# Mutations of a nanobody against a HAD family hydrolase

The surface covered by the nanobody combined a short strand, two helical segments and neighboring loops of the target, a HAD family hydrolase. All structures and outcomes reflect how a computer model saw the interface, and none was measured at the bench.

Target sequence: MARSSRRALVNAQADGWTCVIVTNGRTIQQETKIRNPGLDRLVQGWVVSEAVGHKKPEPEIFQAAAAAVGLPLPGAWVIGDSPHADIAGADALGLRSVWVTDGRPWTQGSYEPTHTAPDVASAINHAIGTRP

Starting nanobody: QVQLVESGGGLVQAGGSLRLSCAASRSTLSLYVVGWYRQAPGKQRELVADIYIFGRTKYADSVKGRFTIARDNAKNTAYLQMNSLKPEDTAVYYCNARYYASPNDNLWGQGTQVTVSS

In silico complex, binder last:
């Protein structure tokens, strides 16, 4: 995990944000990917589609993320690199979003992110610069 | 049948302490949001405290600073530590557990009486 992404997560927590990982995949595999680099100590929770029974972009997995940490979903930012899984999911729920471009152009016509950023750290820093 | 068993209630003098336990016998509590509720005679059941699966807690204003909710996933048990008890805390206390991914799946205990004498 990049040092800038680690710092952005620390800053988000210091500013009163609750960061939750939402991932599609198998529970054991995804939890290993979270724990091995120490990301479990930098976020306040996570949800995995296998455990929830719903995957991004379905609204249920985003709702489960909020429930897992005890916060309301309205007002949340969705940050992700997948137009379909992350941004379409946020759009369907009326949530703000930051698309992590990694140098790619936006090519979807029927929905769009609230903001774009070149990397995860920039995306997090944009979101925490707004009110929770 | 009820899958949650509360214990630790009883009679205590004002200013005293009690620790309530909520043990699950057939479900793993680690994936449940656990709450304590209380109901005094003639009153509506009210939330006392919640603990979420990643450890965030919420408390009713009337108990903040006096009550602490905790969970021990290894023992499949949640606890409510009640300090500085007041007669107003007299109620039946209920443990509630709701699966975080399906919040309509609520489990309730049968309750434990807490009576605080002046």
């Amino acid at each position: 995990m990049a040092r800038s992404s680690r710092r952005a997560l620390v800053n988000a927590q210091a500013d009163g944000w609750t960061c939750v990982i939402v991932t599609n995949g198998r529970t054991i595999q995804q939890e290993t990917k979270i724990r091995n680099p120490g990301l479990d100590r930098l976020v306040q929770g996570w949800v995995v589609s296998e455990a929830v029974g719903h995957k991004k972009p379905e609204p249920e997995i985003f709702q489960a993320a909020a429930a897992a940490v005890g916060l309301p979903l309205p007002g949340a930012w969705v940050i992700g690199d997948s137009p379909h899984a992350d941004i379409a999911g946020a759009d369907a729920l009326g949530l703000r979003s930051v698309w992590v471009t990694d140098g790619r152009p936006w090519t979807q016509g029927s929905y769009e992110p609230t903001h774009t950023a070149p990397d995860v750290a920039s995306a997090i820093n944009h979101a925490i610069g707004t009110r929770p | 049948q009820v899958q949650l068993v509360e214990s630790g209630g009883g009679l205590v003098q004002a200013g005293g302490s009690l620790r309530l336990s909520c043990a699950a016998s057939r479900s793993t509590l680690s994936l449940y949001v656990v709450g304590w509720y209380r109901q005094a005679p003639g009153k509506q059941r009210e939330l006392v405290a919640d603990i979420y699966i990643f450890g965030r807690t919420k408390y009713a204003d009337s108990v903040k600073g006096r009550f602490t909710i905790a969970r021990d996933n290894a023992k499949n048990t949640a606890y409510l530590q009640m300090n500085s008890l007041k007669p107003e805390d007299t109620a039946v206390y209920y443990c509630n557990a709701r699966y975080y991914a399906s919040p309509n799946d609520n489990l309730w205990g049968q309750g434990t009486q807490v009576t605080v004498s002046s």

Residues were numbered sequentially along each chain, without an antibody numbering scheme. Each mutant was built on, and compared with, the best design so far, termed the incumbent. Mutated residues always belonged to the binder.

## Tryptophan in place of Tyr52, glycine in place of Arg56

In the binder's CDR2, Tyr52 lay against target Val69 and Gly70, and Arg56 against target Leu71. Substituting tryptophan and glycine, respectively, loosened the predicted grip. The mutant could not be placed reliably on the target. A bulkier ring may have crowded the site, or removing the arginine side chain may have cost support.

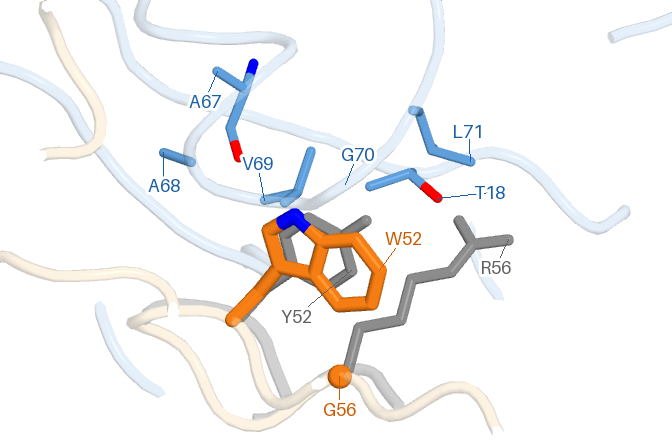
Trp52 and Gly56 near target Thr18 and Ala67 to Leu71, with old side chains gray, new ones orange and target residues blue. Throughout, dashed lines are the polar contacts of just the one model drawn; the discussion ignores those that don't recur across predictions.

## Isoleucine in place of Val33

Val33, in CDR1, only grazed target Ala67. With isoleucine there, the interface was predicted to bind far better, and this mutant became the incumbent. Ile33 still just brushed Ala67, and binder Phe54 lost contact with target Gln44. The contacts did not explain the gain, although the added carbon may have improved local packing.

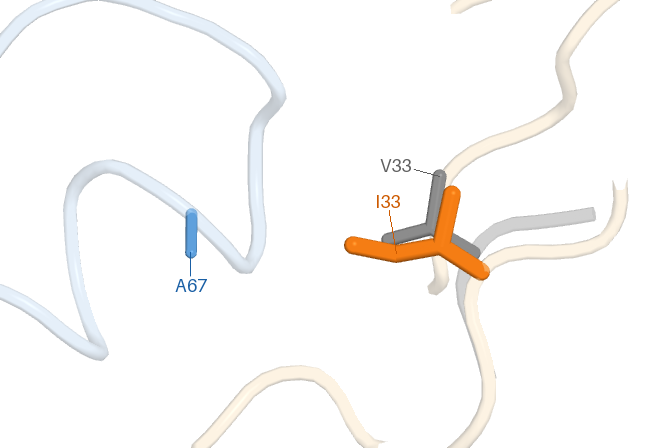
Isoleucine in place of Val33, beside target Ala67.

## Aspartate in place of Asn104, glutamate in place of Asp105

Neither CDR3 residue touched the target consistently. When aspartate and glutamate were introduced, predicted binding held steady, and the incumbent was retained. Both new side chains also lacked lasting contacts, which probably explained the tolerance of extra negative charge. A backbone hydrogen bond between binder Ile53 and target Ala68, seen in the starting design, reappeared.

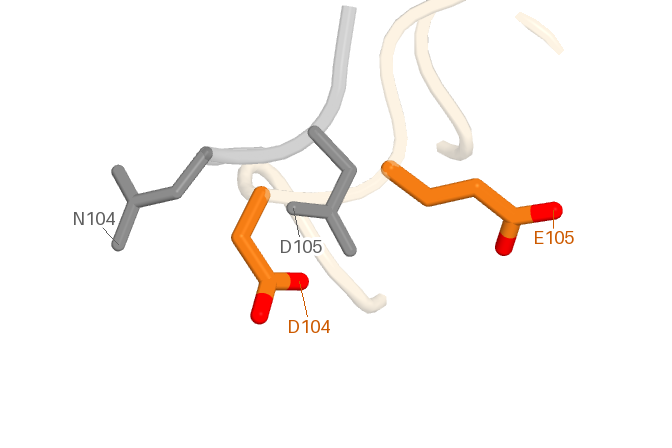
Asp104 and Glu105, with no target residue close enough to draw.

## Leucine in place of both Ile33 and Tyr99

Ile33 lightly touched target Ala67, while Tyr99, in CDR3, hydrogen-bonded to the backbone of target Ala51. Versus the incumbent, the double leucine mutant was predicted to be a far weaker binder. No dependable pose emerged. Leucine branches farther from the backbone than isoleucine and lacks tyrosine's ring and hydroxyl, so either mutation could have been responsible.

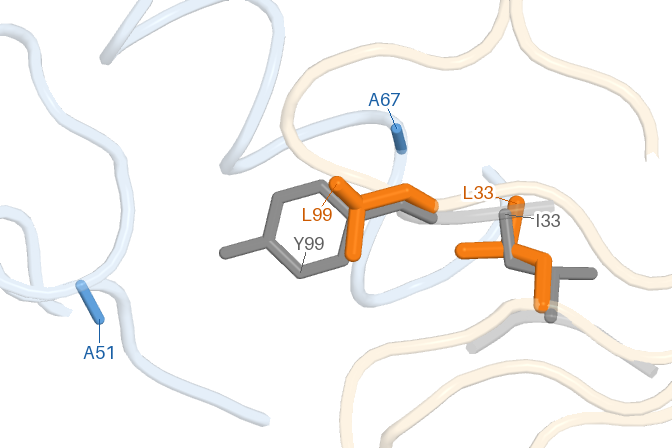
Leu33 and Leu99, shown with target Ala51 and Ala67.

## Threonine in place of Tyr52, arginine in place of Asn104

Tyr52 covered target Val69 and Gly70, whereas Asn104 had no regular partner. Changing them to threonine and arginine greatly loosened the modelled grip, leaving the binding position uncertain. Threonine was probably too short to replace the ring, although an effect of the new positive charge could not be excluded.

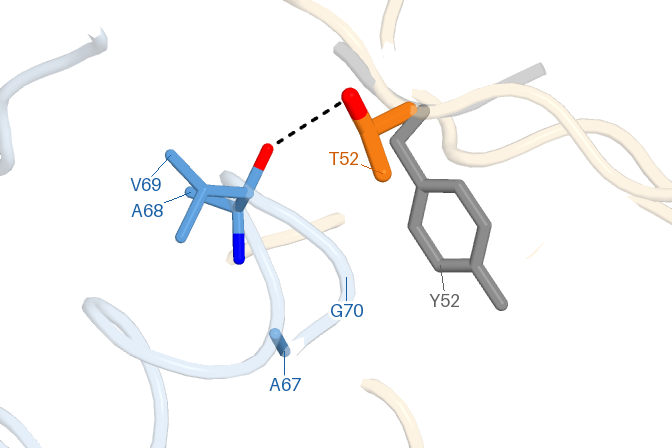
Threonine in place of Tyr52, near target Ala67 to Gly70.

## Asparagine in place of Leu31, glutamate in place of Asp105

Leu31, in CDR1, and Asp105 both lacked persistent target contacts. For the mutant carrying asparagine and glutamate, the interface was computed to bind better, and both mutations were carried forward. Neither new residue engaged the target, but the backbone hydrogen bond from binder Ile53 to target Ala68 returned. Any benefit was presumably indirect and could not be assigned to one mutation.

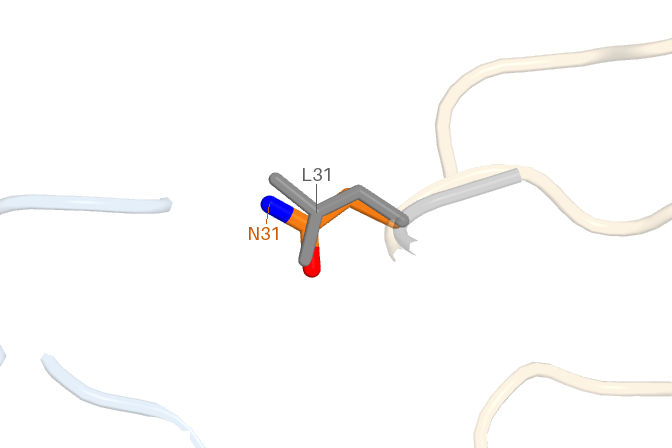
Asparagine in place of Leu31, with no target residue within drawing range.

## Aspartate in place of Asn104

Asn104 still had no stable partner on the target. Introducing aspartate alone left predicted binding about level, and the incumbent stayed. Asp104 likewise made no lasting contact, suggesting that this similarly sized side chain lay outside the interface.

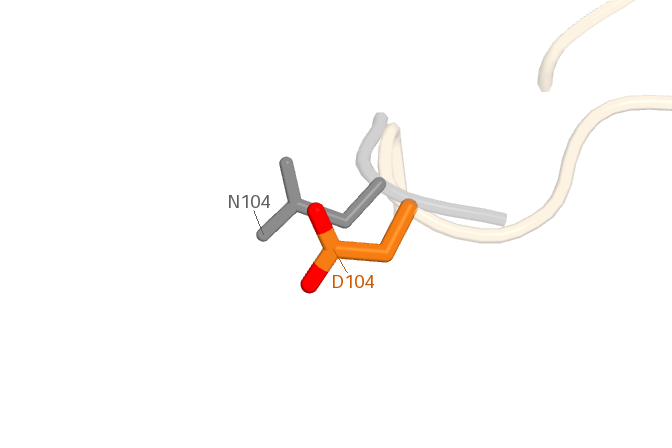
Aspartate in place of Asn104, with no target residue near enough to show.

## Tyrosine in place of Phe54, histidine in place of Tyr100

Phe54, in CDR2, rested on target Gly45, Trp46 and Ala68. Tyr100, in CDR3, spanned target Val47, Val52, Ala64 and Ala68. The mutant with tyrosine and histidine at these positions was predicted to bind more weakly than the incumbent.

The pose shifted. Tyr54 met target Thr18, Gln44 and Val69, hydrogen-bonding to the Val69 backbone, while His100 moved onto target Gly45 and Trp46, bonding to the Trp46 backbone. Binder Ile33 and Tyr52 gained contact with target Ala68, and binder Tyr99 bonded to target Glu31. However, binder Ile53 lost Ala68, and binder Arg56 lost a hydrogen bond it had acquired with Thr18. The new polar interactions apparently did not compensate for the original fit.

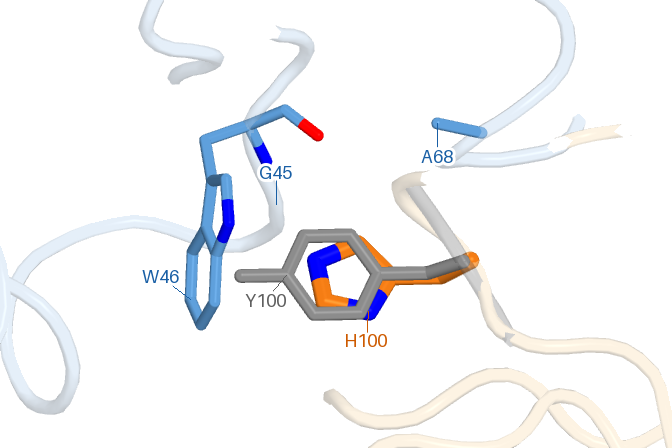
Histidine in place of Tyr100 near target Gly45, Trp46 and Ala68, with the old binder overlaid on the new pose.

## Serine in place of Tyr99, glutamate in place of Tyr100

Tyr99 bonded to the backbone of target Ala51, and Tyr100 covered the target's valine and alanine patch. Replacing them with serine and glutamate sharply loosened the predicted grip. The model found no convincing arrangement. Two rings were removed at once, and a carboxylate was probably ill suited to a nonpolar patch, where burial would cost it its water.

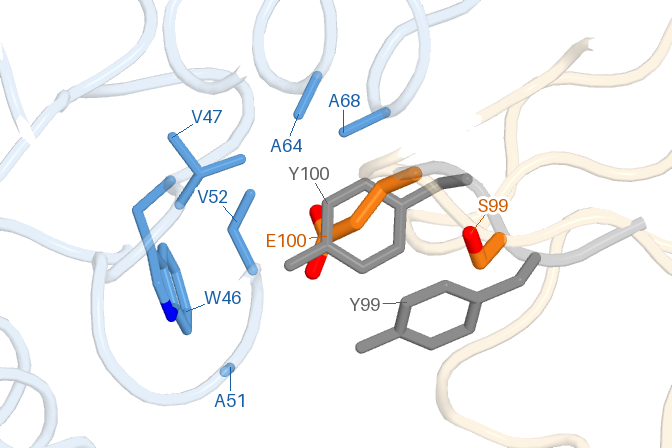
Ser99 and Glu100, shown with target Trp46, Val47, Ala51, Val52, Ala64 and Ala68.

## Leucine in place of Ile53, histidine in place of Arg56

Ile53, in CDR2, touched target Ala68 and shared a backbone hydrogen bond with it. Arg56 by now hydrogen-bonded to target Thr18 and the Val69 backbone, and lay along Gly70 and Leu71. With leucine and histidine substituted, the interface was predicted to bind worse. Leu53 preserved both interactions, but His56 merely touched target Gln44 and Val69. The shorter histidine's missing hydrogen bonds were the likelier cause.

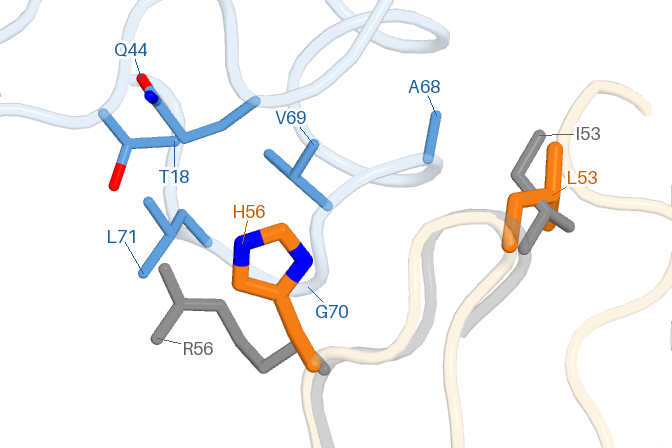
Leu53 and His56, shown with target Thr18, Gln44 and Ala68 to Leu71.

## Phenylalanine in place of Ile33

Ile33 sat against target Ala67 in the incumbent. Introducing phenylalanine gave much looser predicted binding, and no trustworthy pose was obtained. The rigid ring was probably too large for the space beside the target helix.

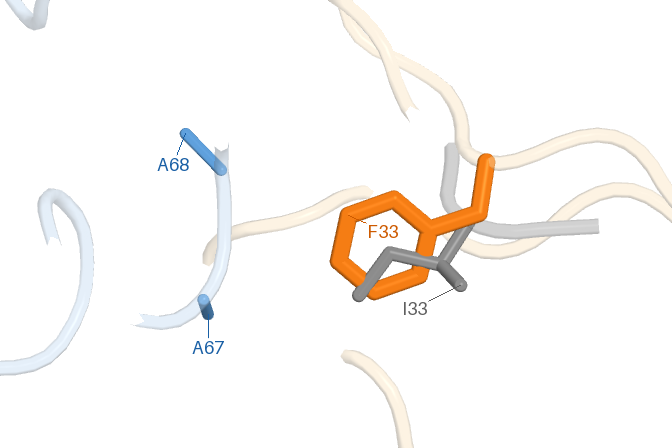
Phenylalanine in place of Ile33, near target Ala67 and Ala68.

## Phenylalanine in place of Tyr52, leucine in place of Tyr100

Tyr52 contacted target Val69 and Gly70, and Tyr100 bridged target Val47, Val52, Ala64 and Ala68. Against the incumbent, the phenylalanine and leucine mutant was modelled as a much weaker binder. Phe52 kept its predecessor's contacts, whereas Leu100 reached only target Ala64, Ala67 and Ala68. Binder Arg56 also lost both hydrogen bonds and its contact with target Gly70. Leucine, though hydrophobic, seemed too small to reach the valines.

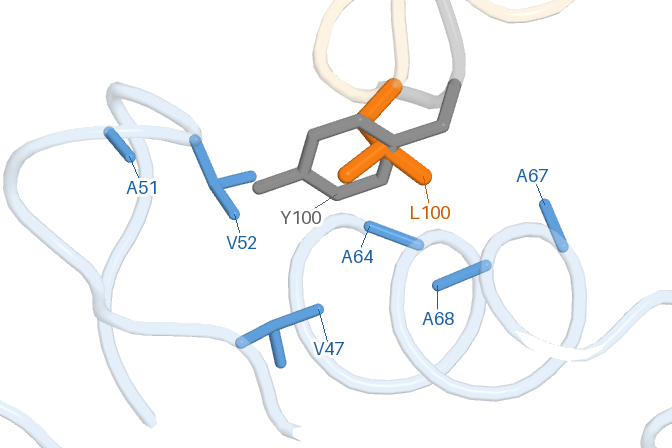
Leucine in place of Tyr100, shown with target Val47, Val52, Ala64, Ala67 and Ala68.

## Leucine in place of Ile53, histidine in place of Tyr99

Ile53 held target Ala68 through packing and a backbone hydrogen bond, and Tyr99 bonded to the backbone of target Ala51. Substituting leucine and histidine tightened the predicted grip, and both joined the incumbent. Leu53 retained the Ala68 interactions, while His99 made no steady contact. The Ala51 bond therefore appeared dispensable, but the contacts revealed neither why the mutant gained nor which mutation mattered.

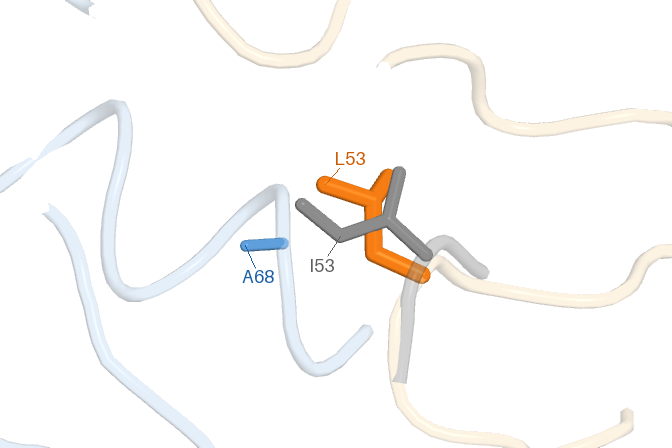
Leucine in place of Ile53, beside target Ala68.

## Phenylalanine in place of Tyr52

Tyr52 still lay over target Val69 and Gly70. With phenylalanine as the only mutation, the interface was predicted to bind about equally well, and tyrosine was kept. Phe52 made the same contacts, suggesting that the ring mattered more than the hydroxyl. This also pointed to Leu100 as the likelier liability in the earlier pairing.

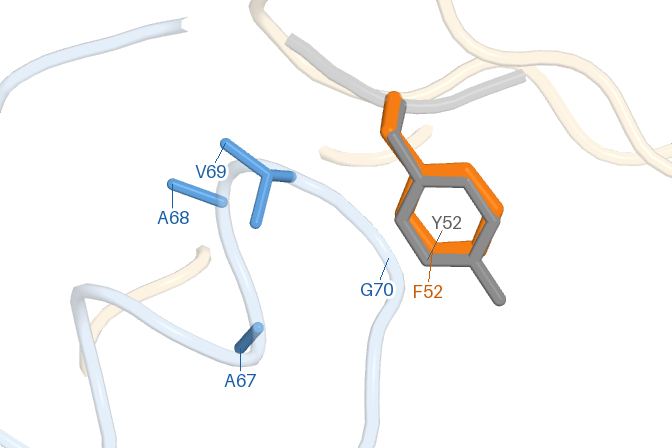
Phenylalanine in place of Tyr52, near target Ala67 to Gly70.

## Methionine in place of Ile33, phenylalanine in place of Tyr52

Ile33 contacted target Ala67, and Tyr52 target Val69 and Gly70. Introducing methionine and phenylalanine left computed binding essentially unchanged, so the incumbent stood. Both residues kept those contacts, and flexible methionine presumably adapted to space that a ring at position 33 could not. Binder Arg56 lost both hydrogen bonds, indicating that they were not always essential.

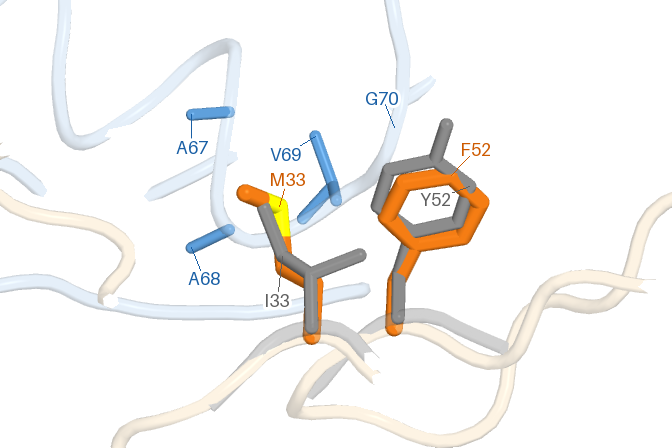
Met33 and Phe52, shown with target Ala67 to Gly70.

## The resulting design

The best design carried Asn31, Ile33, Leu53, His99 and Glu105. It was predicted to bind far better than the starting nanobody, with a confidently modelled interface.

Final nanobody: QVQLVESGGGLVQAGGSLRLSCAASRSTLSNYIVGWYRQAPGKQRELVADIYLFGRTKYADSVKGRFTIARDNAKNTAYLQMNSLKPEDTAVYYCNARHYASPNENLWGQGTQVTVSS

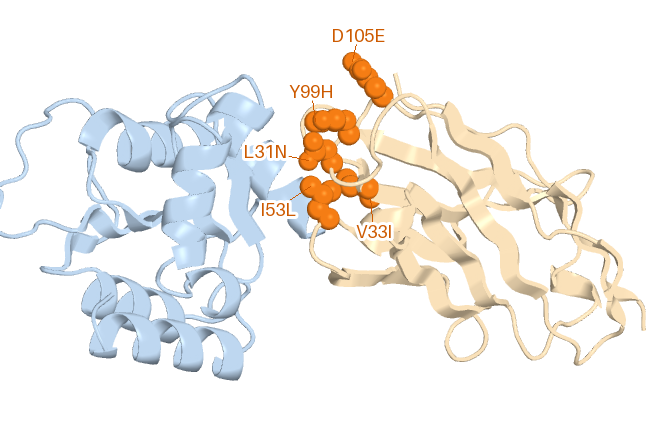
The final complex, with the target pale blue, the binder pale orange and side chains differing from the start as orange spheres.

## What the target favored

The predictions favored aromatic cover of a mostly nonpolar surface: binder Tyr100 across target Val47, Val52, Ala64 and Ala68, binder Phe54 over target Gln44 to Trp46 and Ala68, and tyrosine or phenylalanine at binder position 52 over target Val69 and Gly70. Beside target Ala67, position 33 did best with isoleucine and tolerated methionine.

Hydrogen bonds complemented this packing. Binder position 53, as leucine or isoleucine, paired its backbone with target Ala68. Binder Arg56 reached target Thr18 and the Val69 backbone, and binder Lys58, never varied, bonded to the target's Gly70 backbone. Binder position 99 needed no steady contact, and position 104 accepted aspartate.

The clearest mutation to avoid was phenylalanine at binder position 33. Smaller or charged residues at 100, shorter ones at 56, and tryptophan or threonine at 52 also accompanied weaker predicted binding, although each was tested only alongside another mutation.